The target is a protein from Coriobacteriales that contains a uracil-DNA glycosylase-like domain. The site is a patch of helices and loops where hydrophobic side chains lie among charged residues and exposed backbone groups.

Target sequence: MGKLPQSGREHIVNPLPPIVDRDSRVLLLGSMPSPKSREIGFYFGNPQNRFWRVMAGLWGEKPLESSEEKIRFCHLHHVAICDVLKACDIIGASDASIENPVPNDIASLLEQANIVQIYTLGGMATRLYHRHIEPTTHLAATSLPSTSPANARMTLDDLISAFTVVRKTAEAFR

The starting design is a 64-residue minibinder: DPPEDRRRIRRRIDRIEPLALDRLSDPGDRDRVRAGKREAIGQGLNYTAFAATMRQMLLEAQAR

Predicted structure:
Amino acid sequence: MGKLPQSGREHIVNPLPPIVDRDSRVLLLGSMPSPKSREIGFYFGNPQNRFWRVMAGLWGEKPLESSEEKIRFCHLHHVAICDVLKACDIIGASDASIENPVPNDIASLLEQANIVQIYTLGGMATRLYHRHIEPTTHLAATSLPSTSPANARMTLDDLISAFTVVRKTAEAFR
Amino acid sequence: DPPEDRRRIRRRIDRIEPLALDRLSDPGDRDRVRAGKREAIGQGLNYTAFAATMRQMLLEAQAR
């Protein structure tokens, strides 16, 4: 007899493969994809998430619409994307509700590319990286603000300004 | 640190050094890269410090 979720908390296995190629130089990590991102099957897939608008804005490019355009953009600009967690127990999209974290194998991901900087998006990703992943990668991460609609205090322009270091680092090592 | 982790970290240091050297022409800057590698190895394979030094040097060189 299996255990039923009693509080709306669900066990989620992260379905998203990393976006990475051998020329990736920077790695951006979320905590766990939102229900909408998992439904769509792509990173930062909630239309209200500003991530892809921030990325296009960093390079002054036209809006990114399809998953194929987004993957091509990442490879073109030497950006890898993944999440800190492979699995966890979570209520909805609430990062604060995360329990029983199972970290992704970021150390093996770093073997695929010469990653010189890791960025963690939001406080939960930052804490989970430091606690569970940094001991295996031996590369400290720099925290960036969340692009989620839950981060209502920052505008798109505020986020683009905060993410400028992503472009500078990626291009310094291209 | 498991032995496999140390080998992975050493490979990362070895792979990043030529990336930095390929992007720097000043002999003093190139000497700093090599010294930074030796220091990182002597610090027990301190990849974080080595990568940070390389990032700073490349950003400074681009600004010149």
């Amino acid at each position: 007899m299996g255990k039923l979720p009693q509080s709306g908390r669900e066990h989620i296995v992260n379905p998203l493969p990393p976006i990475v190629d051998r020329d990736s130089r920077v790695l951006l990590l979320g905590s766990m994809p939102s229900p909408k991102s998992r439904e769509i099957g792509f990173y930062f897939g909630n239309p209200q998430n500003r991530f892809w608008r921030v990325m296009a804005g960093l390079w002054g490019e036209k809006p990114l619409e399809s998953s194929e355009e987004k993957i091509r953009f990442c490879h073109l600009h030497h950006v890898a994307i993944c999440d800190v967690l492979k699995a966890c127990d979570i209520i909805g999209a609430s990062d604060a509700s995360i329990e029983n974290p199972v970290p992704n194998d970021i150390a093996s991901l770093l073997e695929q590319a010469n990653i010189v900087q890791i960025y963690t998006l939001g406080g939960m990703a930052t804490r989970l990286y430091h606690r569970h992943i940094e001991p295996t990668t031996h590369l400290a991460a720099t925290s960036l603000p969340s692009t989620s609609p839950a981060n209502a205090r920052m505008t798109l322009d505020d986020l683009i300004s905060a993410f400028t270091v992503v472009r500078k680092t990626a291009e310094a090592f291209r | 640190d498991p032995p496999e982790d140390r080998r992975r970290i050493r490979r990362r240091i070895d792979r990043i050094e030529p990336l930095a050297l390929d992007r720097l022409s000043d002999p003093g800057d190139r000497d700093r890269v090599r010294a930074g590698k030796r220091e990182a190895i002597g610090q027990g394979l301190n990849y974080t410090a080595f990568a940070a030094t390389m990032r700073q040097m490349l950003l400074e060189a681009q600004a010149r």

The binder's helix 1 faces target residues including L110, E111 and N114, while its helix 3 runs from the target's L139 toward A172 and F173. Each candidate makes one mutation in the baseline, the best design so far. All structures and binding effects here are computed predictions, not experimental findings.

## Candidate 1: position 47

Mutating Y to S at position 47, in helix 3, is predicted to impair binding severely. The tyrosine rests against target L139 and hydrogen-bonds to the backbone of target I115. The serine variant cannot be placed reliably, so we can only infer that the missing ring is to blame.

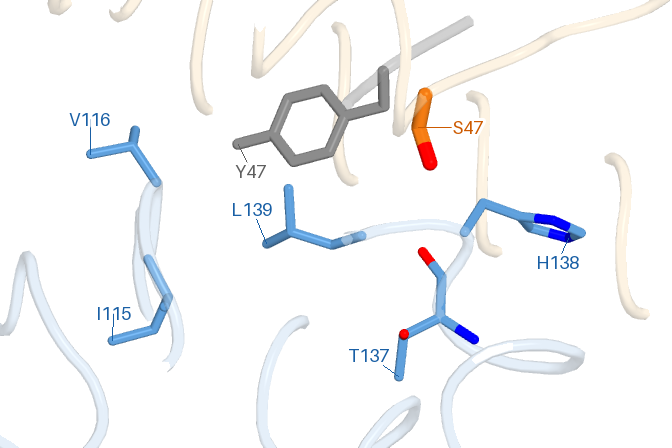
Y to S at position 47, with the old side chain gray, the new one orange, and target residues including I115 and L139 blue. Only one of the repeated predictions is pictured each time, with dashes for its possible hydrogen bonds; the text follows the consensus of the predictions, so the two can differ.

## Candidate 2: position 12

R to N at position 12, in helix 1, also brings a large predicted loss of binding. Arginine touches target L110, forms a salt bridge with target E111 and hydrogen-bonds to the target's T137 backbone. No dependable arrangement emerges for the variant, but short, neutral asparagine probably cannot span those partners.

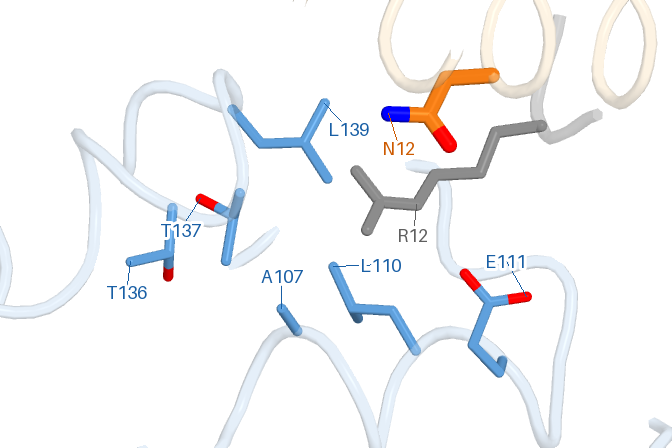
R to N at position 12, with target L110, E111 and T137.

## Candidate 3: position 11

With R to P at position 11, predicted binding is greatly impaired. The arginine forms a salt bridge with target E111. Proline removes that charge and tends to disrupt helices. Either effect could matter, and the modelled complex is too uncertain to separate them.

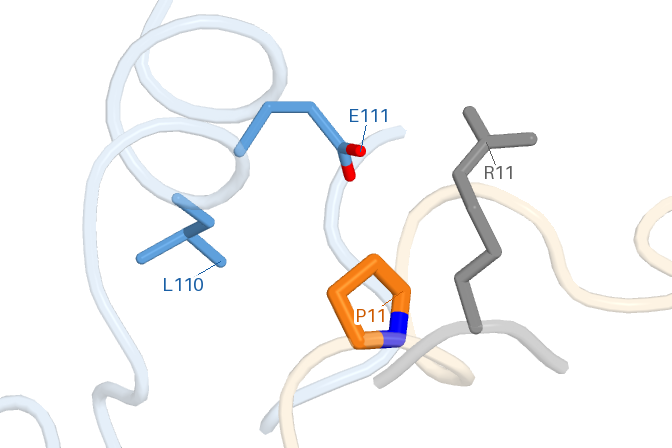
R to P at position 11, overlaid on the earlier design's pose, with target L110 and E111.

## Candidate 4: position 55

Changing R to N at position 55, in helix 3, is predicted to impair binding. Arginine lies along target V116, Q117, T169 and F173, hydrogen-bonding to Q117 and the V116 backbone. Asparagine keeps only T169 and F173, suggesting it is too short. Elsewhere, binder I16 gains contact with F173, while binder L19 leaves target R25.

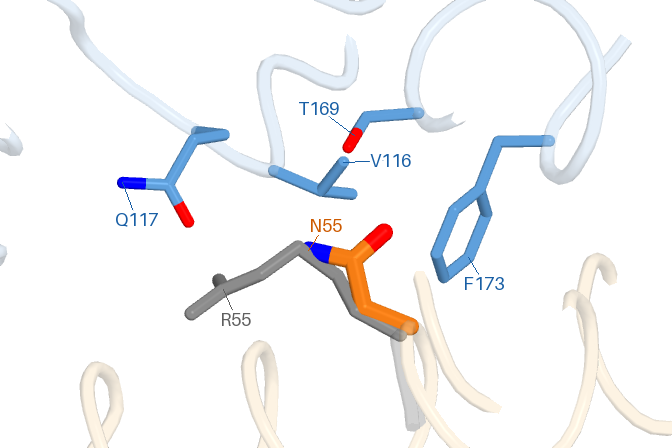
R to N at position 55, among target V116, Q117, T169 and F173.

## Candidate 5: position 23

R to L at position 23, in helix 1, is expected to impair binding. Arginine sits near the target's similarly charged R25, but it also touches target F173 and hydrogen-bonds to the backbone of target R174. Leucine contacts both F173 and R174 without that bond, whose loss may outweigh any relief from repulsion.

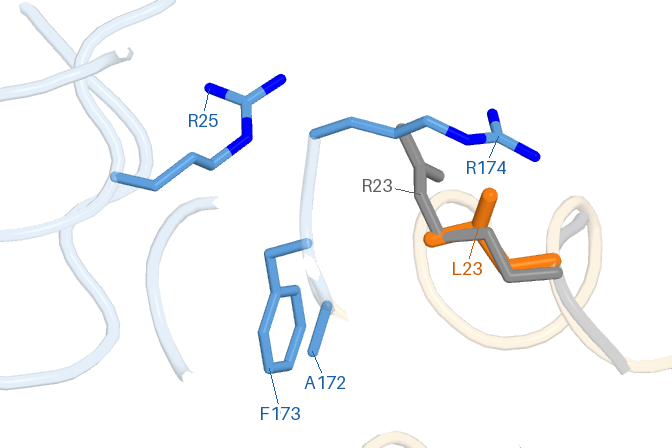
R to L at position 23, near target R25, F173 and R174.

## Candidate 6: position 1

Mutating D to M at position 1, in the binder's opening loop, is predicted to improve binding greatly. Aspartate hardly reaches target H138, whereas methionine settles against it. Binder D5 also gains packing and a hydrogen bond with H138, and binder R23 now rests on target R174. The flexible, nonpolar methionine plausibly helps seat this end of the binder around the histidine ring. This becomes the baseline.

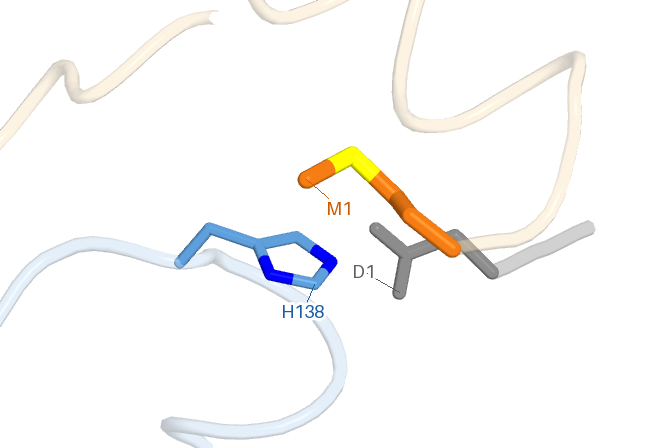
D to M at position 1, beside target H138.

## Candidate 7: position 47

Y to W at position 47 sharply impairs predicted binding. Tryptophan still touches target L139 but lacks the bond to the target's I115 backbone. Binder R55 loses its bond to the target's V116 backbone, and binder I16 and R23 stop packing against target N114 and R174, respectively. These scattered losses suggest that the larger ring shifts the binder.

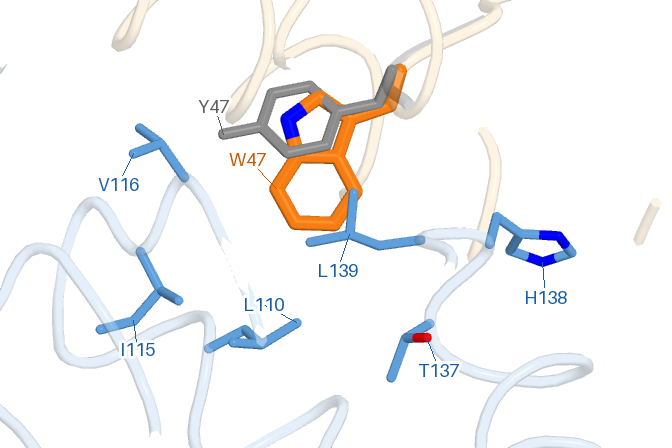
Y to W at position 47, with target I115, V116 and L139.

## Candidate 8: position 59

Binding is predicted to suffer from L to R at position 59, in helix 3. Leucine leans on target K168, while arginine only grazes it and nearby T169 and A172. Binder R23 also loses its packing with target R174. Lysine's hydrocarbon stem suits a nonpolar neighbour, and its positive tip may repel arginine.

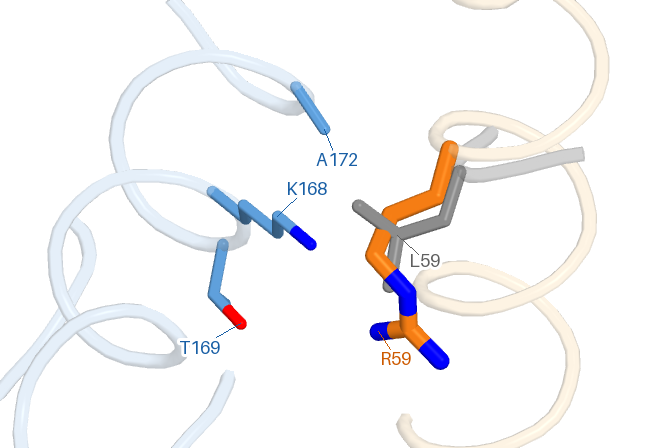
L to R at position 59, near target K168, T169 and A172.

## Candidate 9: position 16

I to L at position 16, in helix 1, is predicted to improve binding. The side chain trades target N114 and V116 for target F173, which binder L19 and R23 now touch too. Leucine's different branching may help gather a hydrophobic cluster around that ring.

There are apparent costs: R23 approaches the positive target R25 and stops packing against target R174, and binder R55 loses packing with target Q117. Even so, L16 joins M1 in the baseline.

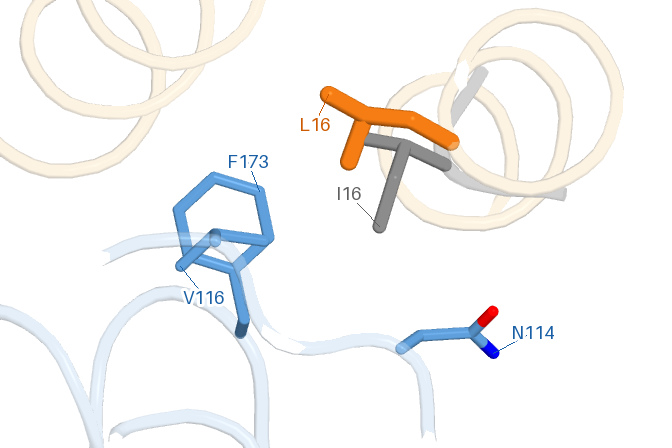
I to L at position 16, with target N114, V116 and F173.

## Candidate 10: position 47

Y to F at position 47 leaves predicted binding about the same. Phenylalanine gives up the bond to the target's I115 backbone, keeps target L139 and adds target V116. Given the serine and tryptophan results, ring size seems more important than the hydroxyl. The baseline keeps tyrosine.

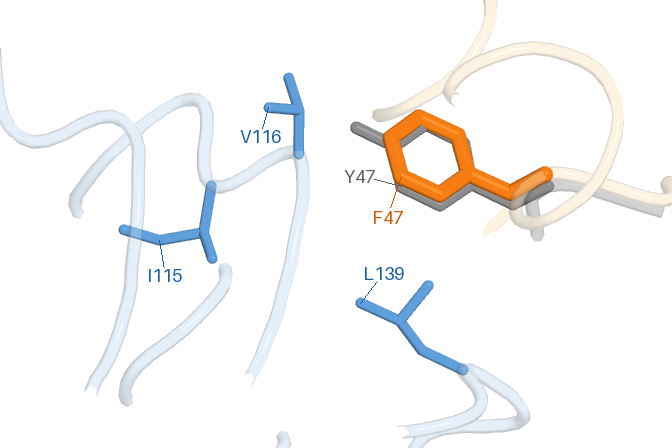
Y to F at position 47, beside target I115, V116 and L139.

## Candidate 11: position 8

Mutating R to A at position 8, in helix 1, makes little difference to predicted binding. Arginine hydrogen-bonds to target S108 and lies against target E111, while alanine merely brushes E111. Those contacts appear dispensable, or perhaps alanine's preference for helices offsets them. The mutation is not carried forward.

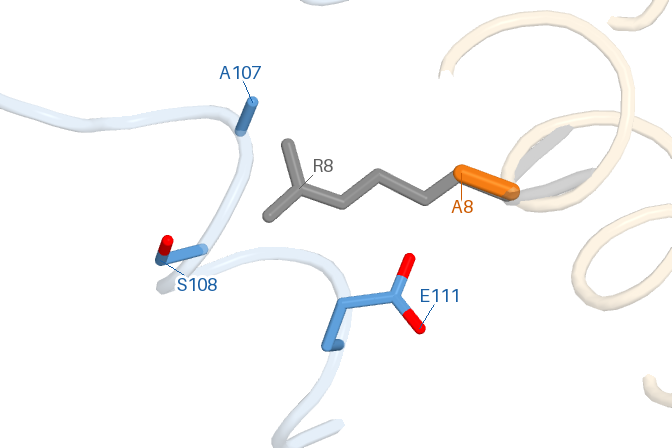
R to A at position 8, with target A107, S108 and E111.

## Candidate 12: position 15

R to Y at position 15, in helix 1, is predicted to impair binding substantially. A hydrogen bond to target N114 gives way to packing. Binder R12 loses its packing with target L110 and its bond to the target's T137 backbone, bonding instead to the backbones of target L110 and A113. Binder A51 also leaves target V116. The rigid ring may be forcing its surroundings into a poorer fit.

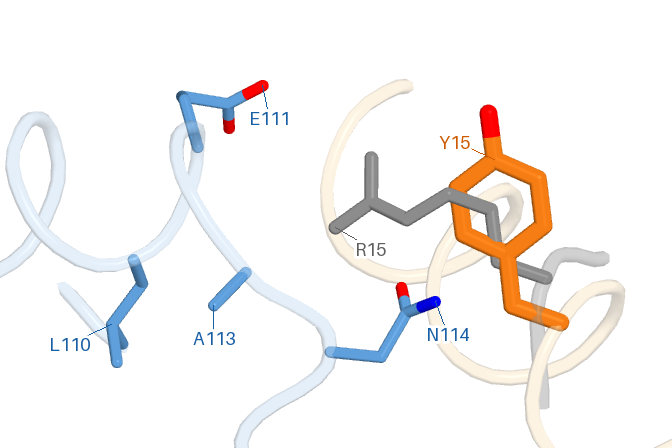
R to Y at position 15, near target L110, A113 and N114.

## Candidate 13: position 55

Predicted binding is impaired by R to Q at position 55. Glutamine preserves the packing with target T169 and F173, and hydrogen-bonds to T169 in place of target Q117. As with asparagine, a neutral amide seems unable to replace arginine's length or charge.

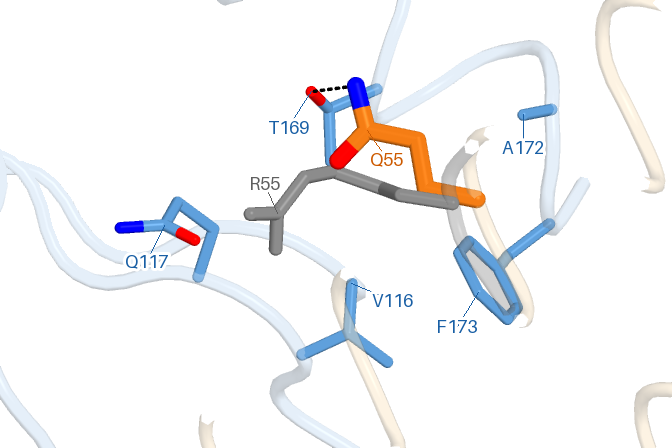
R to Q at position 55, among target Q117, T169 and F173.

## Candidate 14: position 9

Changing I to V at position 9, in helix 1, is predicted to improve binding. Both residues touch target H138, and farther away binder R55 switches its hydrogen bond from target Q117 to T169. The smaller valine may fit more comfortably, but the contacts do not clearly explain the gain. V9 enters the baseline.

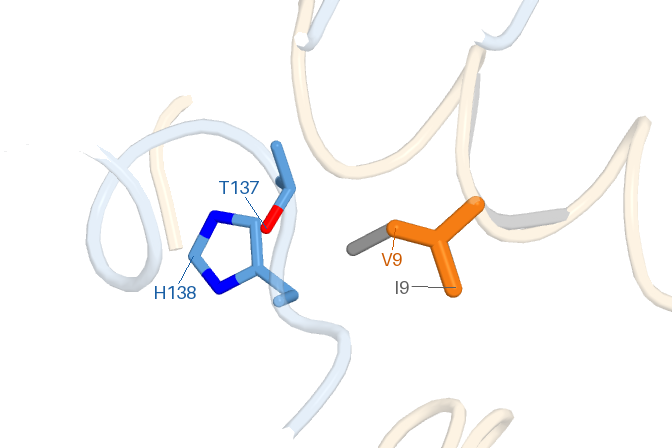
I to V at position 9, beside target T137 and H138.

## Candidate 15: position 15

With R to K at position 15, predicted binding holds roughly steady. Lysine loses the hydrogen bond to target N114 and only skims that residue and target E111. Losing this bond is therefore unlikely to explain the tyrosine result alone, and a flexible, positive side chain may be enough. Arginine stays.

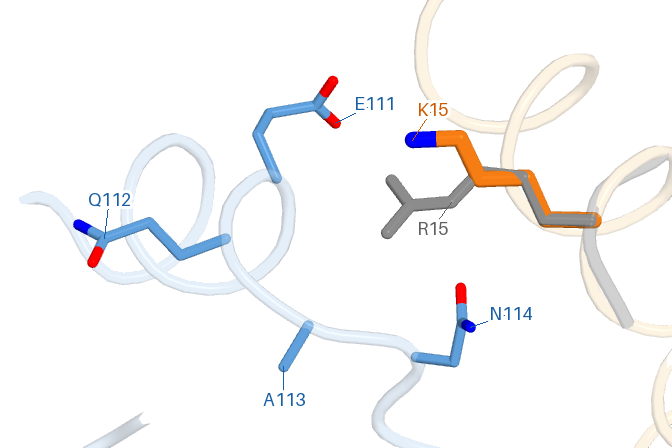
R to K at position 15, with target E111 and N114.

## Candidate 16: position 47

Y to F at position 47, now in the baseline carrying V9, again leaves predicted binding essentially unchanged. The ring keeps target L139 and exchanges the bond to the target's I115 backbone for contact with V116. Binder R23 gains a bond to the target's F173 backbone, and binder R55 moves its bond from target T169 back to Q117. The hydroxyl again looks optional, though tyrosine is retained.

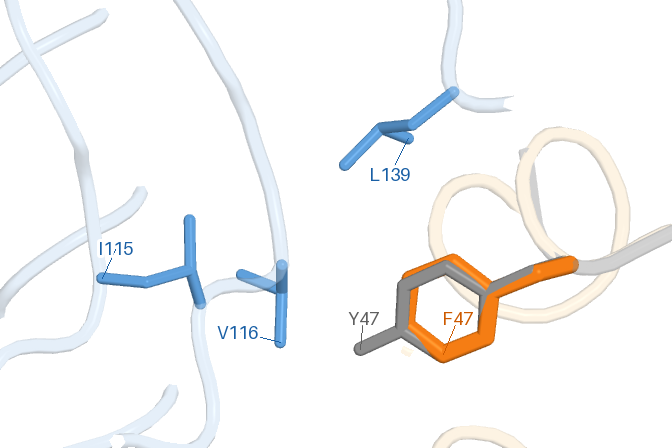
Y to F at position 47, with target I115, V116 and L139.

## What the predictions favor

The best design combines D to M at position 1, I to V at position 9 and I to L at position 16. It is predicted to bind far better than the start, with a confidently modelled interface.

Final sequence: MPPEDRRRVRRRIDRLEPLALDRLSDPGDRDRVRAGKREAIGQGLNYTAFAATMRQMLLEAQAR

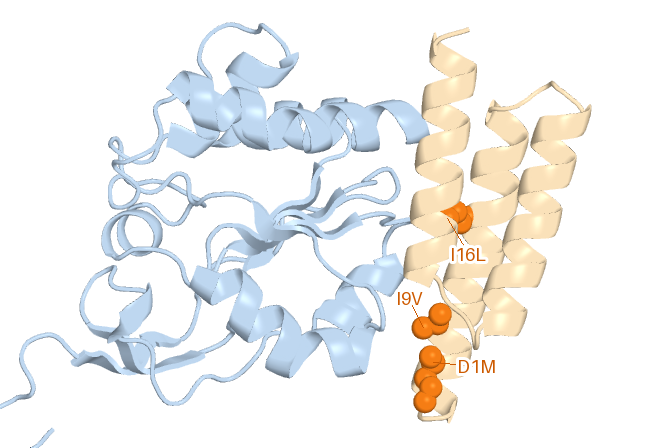
The final complex, with the target pale blue, the binder pale orange and side chains that differ from the start as orange spheres.

The predictions favor well-fitted nonpolar side chains around two target rings. At H138, that means binder M1 and V9, with D5 supplying a hydrogen bond. At F173, it means binder L16, alongside L19, M54 and L58, although those three are untested. Binder position 47 favors tyrosine or phenylalanine against target L139, and position 59 prefers leucine to arginine beside target K168.

Arginine is favored at binder positions 12, 23 and 55, probably because it combines reach, packing and hydrogen bonding. It is also preferred at position 11, opposite target E111, though proline is the only comparison. Position 15 accepts arginine or lysine, and position 8 tolerates alanine.

The models argue against proline within helix 1, tyrosine at position 15, a much smaller or larger residue at position 47, and shorter, neutral replacements for the arginines at positions 12, 23 and 55.